User: The target is bacterial ribonuclease 3.

Target sequence: MTDPAATGRVMEKLGYEFKDQGLLEQALTHSSYAFEEQGENLAGPLSRHYERLEYLGDAVLDLVVSDLLIRRFPEAPEGVLSRLRAGLVNSDRLSGLARELGLCEALRLGRGEETTGGRDKSSILAAAYEAVFGAVYLDGGFGAAFAAAATAFIKLIDAMSMSELLGDFKTPFQERVQARFRSTPHYRVIAEHGPDHDKSFEIEVWVDGRPWARGAGKSKKEAEQEAARKAMEQGEWE

Starting minibinder: MSSSSSSSEARRREYKEILAMLIAKAARRGKSDEQFEAMFEEFLSVVRELGDLDPELEAVLRRMYDRARAERRRQ

A model of the two together, with the target as the first chain:
Amino acid sequence: MTDPAATGRVMEKLGYEFKDQGLLEQALTHSSYAFEEQGENLAGPLSRHYERLEYLGDAVLDLVVSDLLIRRFPEAPEGVLSRLRAGLVNSDRLSGLARELGLCEALRLGRGEETTGGRDKSSILAAAYEAVFGAVYLDGGFGAAFAAAATAFIKLIDAMSMSELLGDFKTPFQERVQARFRSTPHYRVIAEHGPDHDKSFEIEVWVDGRPWARGAGKSKKEAEQEAARKAMEQGEWE
Amino acid sequence: MSSSSSSSEARRREYKEILAMLIAKAARRGKSDEQFEAMFEEFLSVVRELGDLDPELEAVLRRMYDRARAERRRQ
Repeated sequence: MTDPAATGRVMEKLGYEFKDQGLLEQALTHSSYAFEEQGENLAGPLSRHYERLEYLGDAVLDLVVSDLLIRRFPEAPEGVLSRLRAGLVNSDRLSGLARELGLCEALRLGRGEETTGGRDKSSILAAAYEAVFGAVYLDGGFGAAFAAAATAFIKLIDAMSMSELLGDFKTPFQERVQARFRSTPHYRVIAEHGPDHDKSFEIEVWVDGRPWARGAGKSKKEAEQEAARKAMEQGEWE
Repeated sequence: MSSSSSSSEARRREYKEILAMLIAKAARRGKSDEQFEAMFEEFLSVVRELGDLDPELEAVLRRMYDRARAERRRQ
């Protein structure tokens, strides 16, 4: 167990009190911690780390966000709803929410992972966030998971820019690159796949002579937008 | 580019649907005429930045906006 005060803050911020606190403890346990425990005590596969709860929580959060979007945008077509959901339940968004929930402090990490900064790794935080909601779902059902997640996602939905709504990532990415590096992104087609009537493209975006991200799409424009979206999330801004 | 005519038509239809959604949302939230116009101009600006705003589409979108504006003023 990590700091009990940190675990208490997580429950307080969720607004949910676990009936089985072992589920929360599991959701907060990275595999590196569980593997180190194996050296002295054999741990059961179901009770030691967050990966199975992450699997479940991914589906739970997709349903929560889908429910919110369909009600918020009753006139929106399915394609728009699907695109918006993808922008809300991605690794960067979930890691930010995990930090707000206090998961940085609450995680149980093995010594190796701790020394390499695992407490602040976005991939670990995003996975733990999903795992926490898998745990809430198993402990309290979908209604509990919805209530615990809805406020945060409502805020994100309400804060969506026109660019995000319309899928324009290239423009804000270019503006940010120009502001931070005084340069312009460069897009390169690196692959084309499929028959002429059903082509797909893979494009790589470059900043200051280095590749930042890749995107795919059914047109060069779509692939560029996807590359820019990923570069906004994954770029070396510092 | 109309690399795929059906793909281009699907995207153009999506713009009309998104604008209709934004118009309905603005009406429900009681936005002022100034806020309504600002929303529309921002919408057009982003469609233009995407490279998808040709004169035919712009005319359709402006007609939708003008109709919505007239409807608001009758109420």

All structures and outcomes here are predicted computationally, not measured by experiment.

What does the binder mutation Arg73Ala do?

Model: Arg73Ala leaves the modelled interaction essentially unchanged. Position 73 lies on the binder's third helix, where neither side chain keeps a contact with the target. The starting design remains the parent.

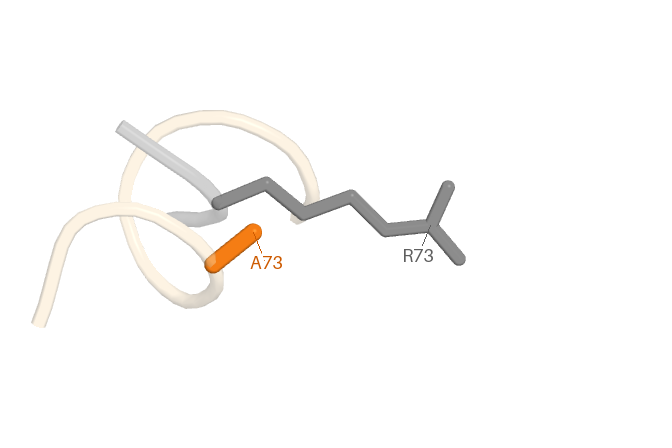
Arg73Ala, with the old side chain in gray and the new in orange; target residues, blue in close-ups, are too distant to appear here. These views use one predicted model apiece and draw its polar contacts as dashes; the text counts only contacts that most of the models share.

User: What about Arg28Tyr/Glu42Leu/Glu49Asn?

Model: This mutant is strongly disfavored by the calculation and is dropped. In the parent, Arg28 on helix 1 forms a salt bridge with target Glu75, while Glu42 and Glu49 on helix 2 rest against target Met162 and Thr171, respectively. The mutant cannot be placed reliably, so its contacts are unknown, and no single mutation can be blamed.

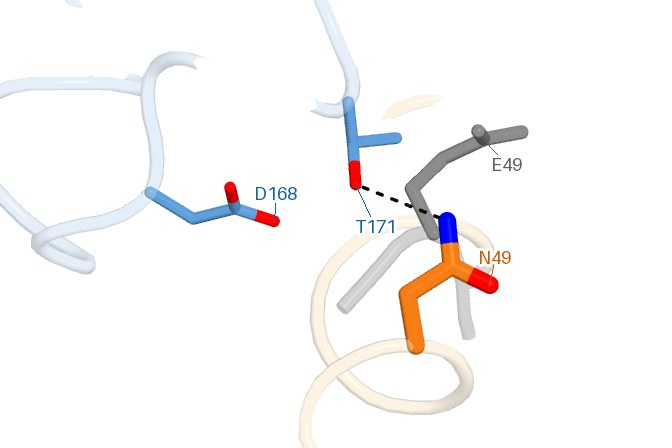
Glu49Asn, with target Asp168 and Thr171.

User: And Ala27Gly?

Model: There is no real predicted gain or loss, so the parent stays. Neither residue at this helix 1 position engages the target. A backbone hydrogen bond appears between binder Gly51 and target Lys221, without evident benefit.

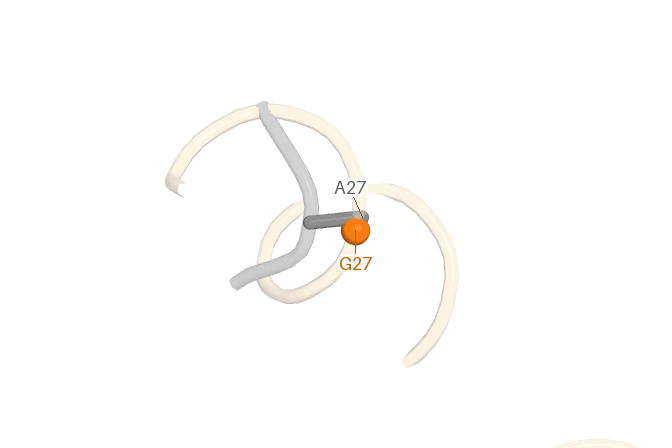
Ala27Gly, with no target residue near enough to show.

User: How does Met21Ile fare?

Model: It underperforms in silico and is not kept. Binder Met21 reaches from helix 1 to target Phe73, Glu75, Ala76 and Leu165. Isoleucine is also hydrophobic, but shorter and branched near the backbone, so it may fit this patch poorly. That is only an inference, as the mutant's placement is uncertain.

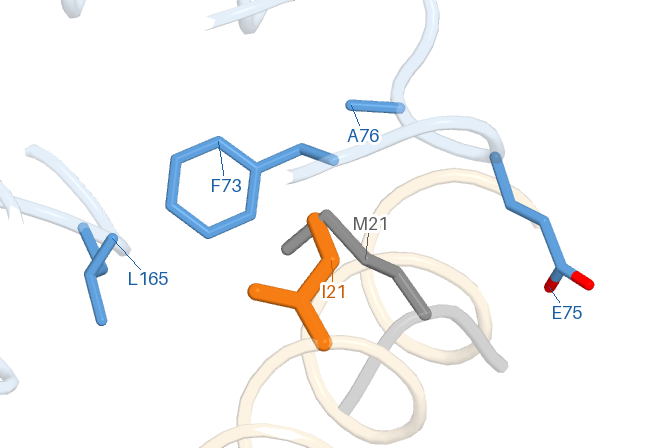
Met21Ile, with target Phe73, Glu75, Ala76 and Leu165.

User: What happens with Val46Asn?

Model: The modelled interaction gets weaker, and valine stays. On helix 2, it lies against target Met162, Ser163 and Leu166. The mutant gives no trustworthy arrangement to inspect, but a short polar amide plausibly suits these largely nonpolar neighbors less well.

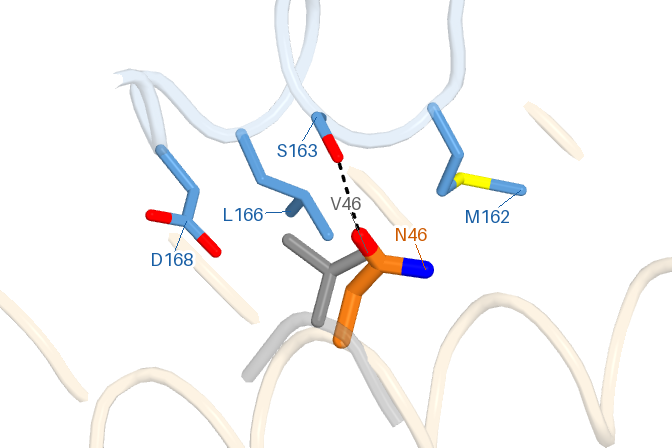
Val46Asn, with target Met162, Ser163, Leu166 and Asp168.

User: What does Lys25Leu do?

Model: Lys25Leu brings a predicted gain, and this mutant becomes the parent. The lysine on helix 1 sits near target Arg72, another positive charge, whereas leucine leans on target Phe73. Relief of repulsion and the new hydrophobic contact may both help, even though binder Ile18 loses touch with target Leu165, and binder Leu50 with target Leu166.

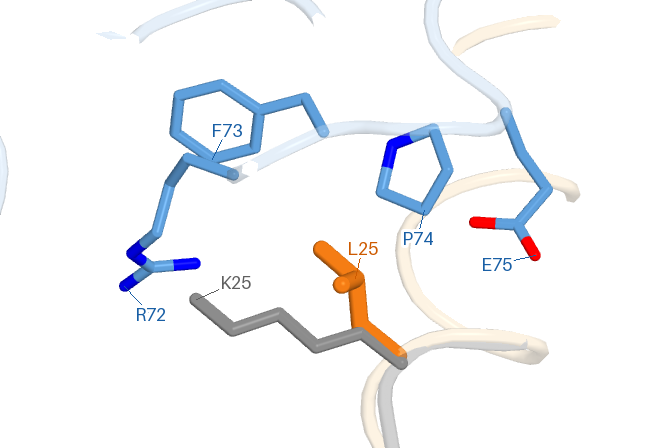
Lys25Leu, with target Arg72, Phe73, Pro74 and Glu75.

User: And Leu50Met on this parent?

Model: The predicted effect is neutral, so leucine is retained. Both residues, on helix 2, touch target Asp168, and methionine also reaches target Leu166, as binder Val47 now does. However, binder Glu49 comes near the like-charged target Asp168, and binder Val46 leaves target Ser163. These changes may cancel.

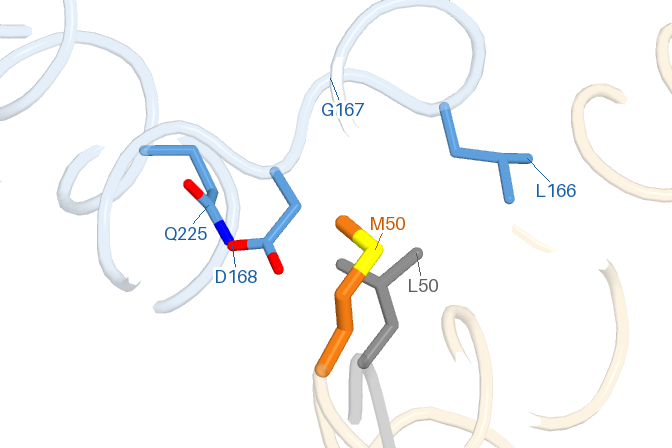
Leu50Met, with target Leu166, Gly167, Asp168 and Gln225.

User: How about Met21Asn?

Model: The calculation disfavors it, and the parent stands. Asparagine still meets target Phe73 and Glu75 but gives up Ala76. Binder Leu25 comes off target Phe73, and the salt bridges from binder Glu14 to target Arg83 and binder Arg28 to target Glu75 disappear. The longer, nonpolar methionine seems to help seat helix 1.

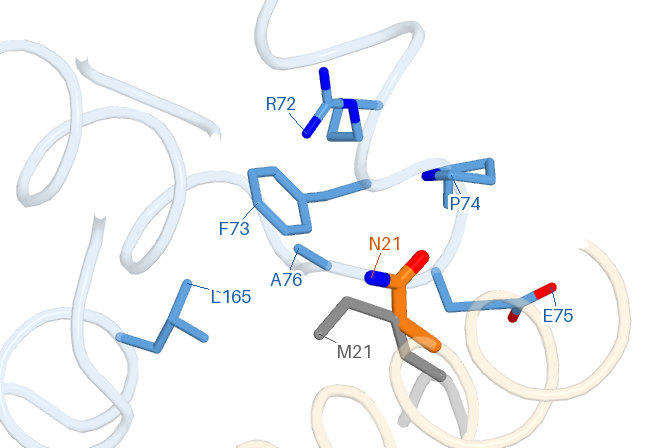
Met21Asn, with target Arg72, Phe73, Pro74, Glu75, Ala76 and Leu165.

User: What is the result for Val46Arg?

Model: The modelled interaction gets stronger, so Val46Arg is carried forward. Arginine gives up valine's contact with target Met162 but keeps Leu166 and extends to Thr171. It also hydrogen-bonds to target Ser163 and the backbone of Asp168, and forms a salt bridge with that aspartate. Its long stem probably preserves nonpolar contact while its charged tip reaches polar partners. Helix 1 adjusts too: among other shifts, binder Met21 gains target Val80, while binder Leu25 loses target Phe73.

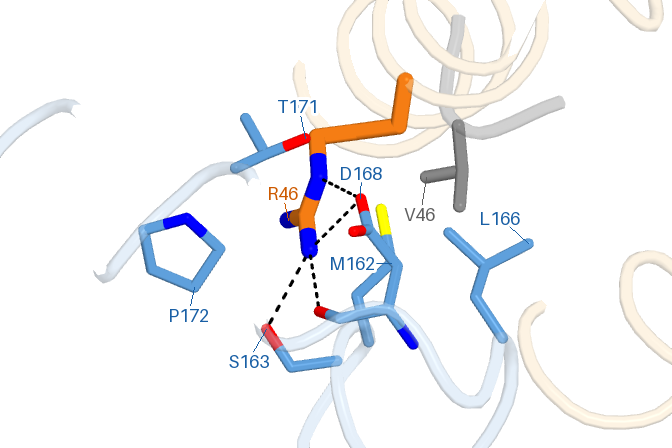
Val46Arg, with target Met162, Ser163, Leu166, Asp168, Thr171 and Pro172.

User: What about Glu49Arg/Met64Arg/Arg73Ala?

Model: This mutant outperforms the parent in silico and replaces it. Binder Glu49 sits near the negative charge of target Glu175, whereas Arg49 forms a salt bridge with it and lies against target Thr171. Binder Arg46 also picks up target Pro172. Positions 64 and 73, on helix 3, make no lasting target contact before or after. The charge reversal is thus the likeliest cause, but the mutations arrive together, so the credit is unsettled.

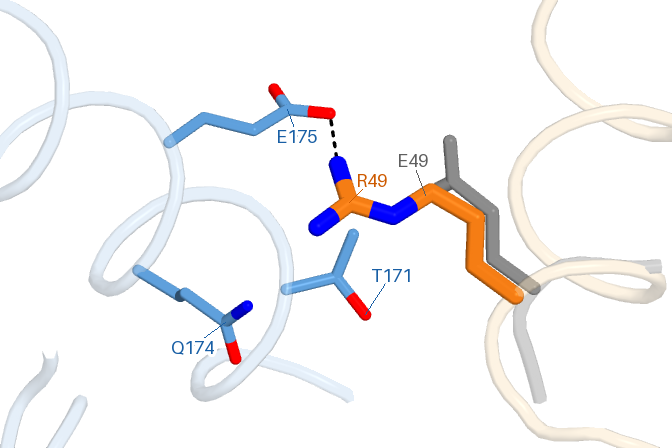
Glu49Arg, with target Thr171, Gln174 and Glu175.

User: And Met21Val?

Model: Met21Val gives a predicted loss and is set aside. Valine holds on to target Phe73 and Leu165 but not Ala76 or Val80. Binder Glu14 regains its salt bridge to target Arg83, while binder Arg28 loses the one it makes in the parent with target Asp158. Taken with isoleucine and asparagine, this suggests that methionine's reach and flexibility matter, beyond hydrophobicity alone.

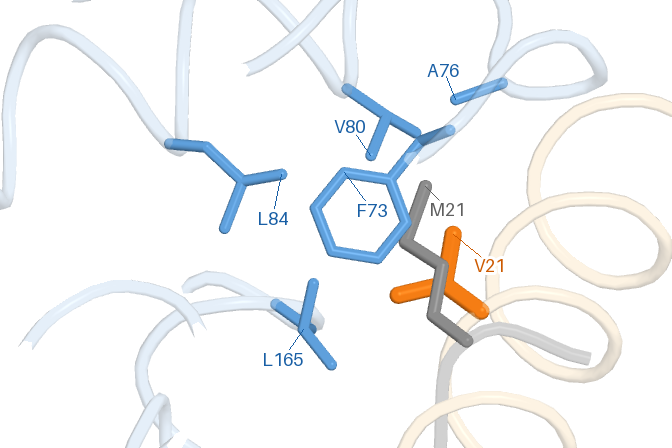
Met21Val, with target Phe73, Ala76, Val80, Leu84 and Leu165.

User: How does Arg29Met compare?

Model: The predicted effect is strongly negative, so arginine stays. In the current parent, Arg29 on helix 1 hydrogen-bonds to the backbone of target Asp158 and Met160 and touches Ala159. Methionine cannot donate such bonds and finds no stable contact. Binder Leu25 and Arg28 also let go of target Asp158, which suggests that position 29 tethers this end of the helix.

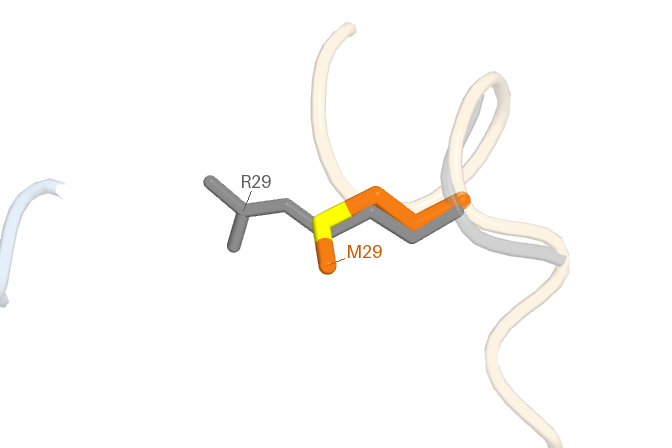
Arg29Met, with the old binder overlaid on the new pose and no target residue close enough to draw.

User: What does Leu50Met do in the current parent?

Model: It again performs about the same in silico and is not adopted. Either side chain simply rests against target Asp168, so methionine adds no new partner.

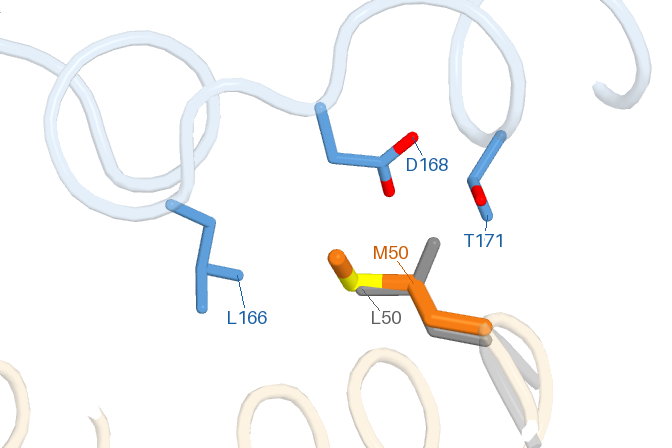
Leu50Met, with target Leu166, Asp168 and Thr171.

User: And Arg29Asn?

Model: The calculation has no clear preference, and the parent keeps Arg29. Asparagine loses target Ala159 and Met160 but preserves the hydrogen bond to the Asp158 backbone, while binder Leu25 regains target Phe73. Set beside methionine, this implies that donating a hydrogen bond matters more here than length or charge.

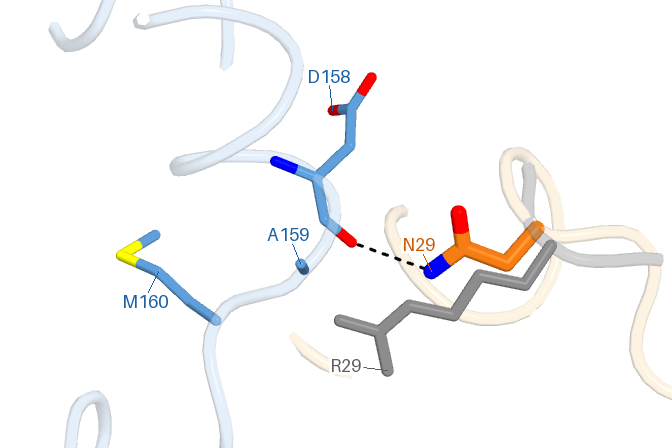
Arg29Asn, with target Asp158, Ala159 and Met160.

User: What happens with Arg46Asn?

Model: The modelled interaction gets much weaker, and the mutant is discarded. Asparagine still hydrogen-bonds to target Ser163, touches Leu166 and adds Met162. However, it loses target Thr171 and Pro172, along with the salt bridge and backbone hydrogen bond to Asp168. A short, neutral amide apparently cannot replace arginine's reach and charge.

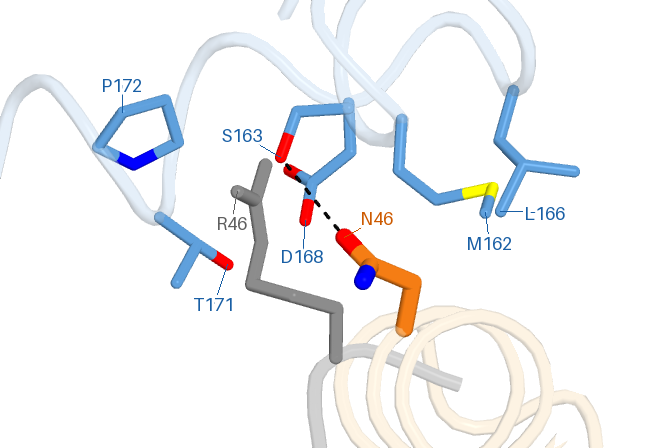
Arg46Asn, with target Met162, Ser163, Leu166, Asp168, Thr171 and Pro172.

User: How about Arg49Met?

Model: The predicted effect is negligible, so Arg49 remains. Methionine keeps the contact with target Thr171 but loses Glu175, making that salt bridge look dispensable. The predicted gain of Glu49Arg/Met64Arg/Arg73Ala may owe more to removing the binder's repulsive glutamate, although a contribution from helix 3 cannot be excluded.

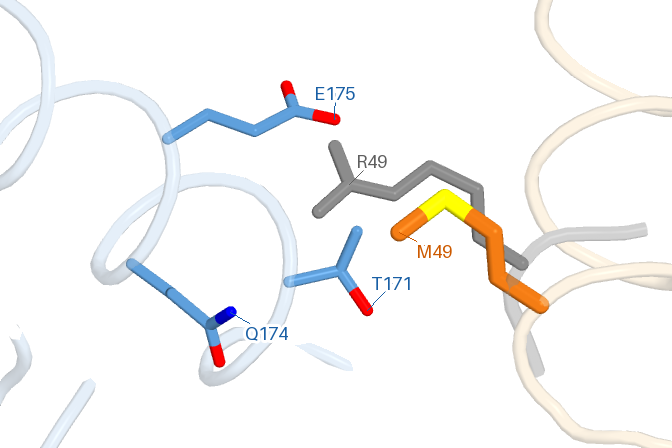
Arg49Met, with target Thr171, Gln174 and Glu175.

User: Which design comes out best overall?

Model: It is Lys25Leu/Val46Arg/Glu49Arg/Met64Arg/Arg73Ala, which far outperforms the starting design in silico and has a confidently predicted interface.

Final sequence: MSSSSSSSEARRREYKEILAMLIALAARRGKSDEQFEAMFEEFLSRVRRLGDLDPELEAVLRRRYDRARAERARQ

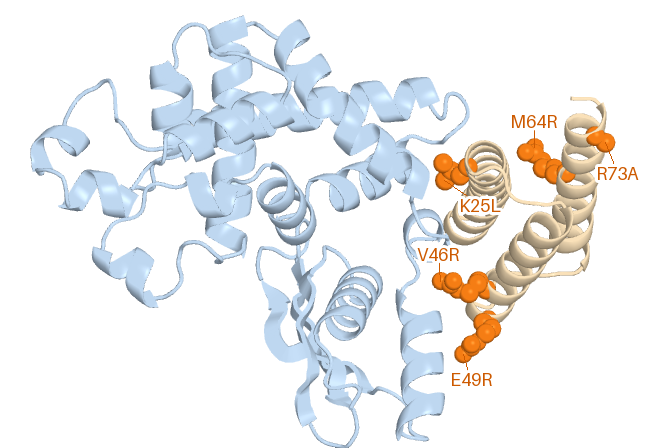
The final complex, with the target in pale blue, the binder in pale orange and the side chains that differ from the start as orange spheres.

User: What does this target want from a binder?

Model: The predictions favor a hydrophobic center with polar anchors beside it. Binder Tyr15, Ile18, Leu22 and Phe43 cover the patch formed by target Met162, Leu165 and Leu166, though no mutant tests them. Binder position 21 does best with a long, flexible methionine against target Phe73, Ala76, Val80 and Leu165. For the anchors, the calculation favors arginine at binder position 46, reaching target Asp168, and a hydrogen-bond donor, arginine or asparagine, at position 29, facing the backbone of target Asp158.

Elsewhere on the binder, leucine is preferred to lysine at 25, while 49 accepts arginine or methionine and 50 accepts leucine or methionine. The predictions argue against shorter side chains at 21, methionine at 29 and asparagine at 46, and probably against like-charge pairings of binder position 25 with target Arg72 and binder position 49 with target Glu175.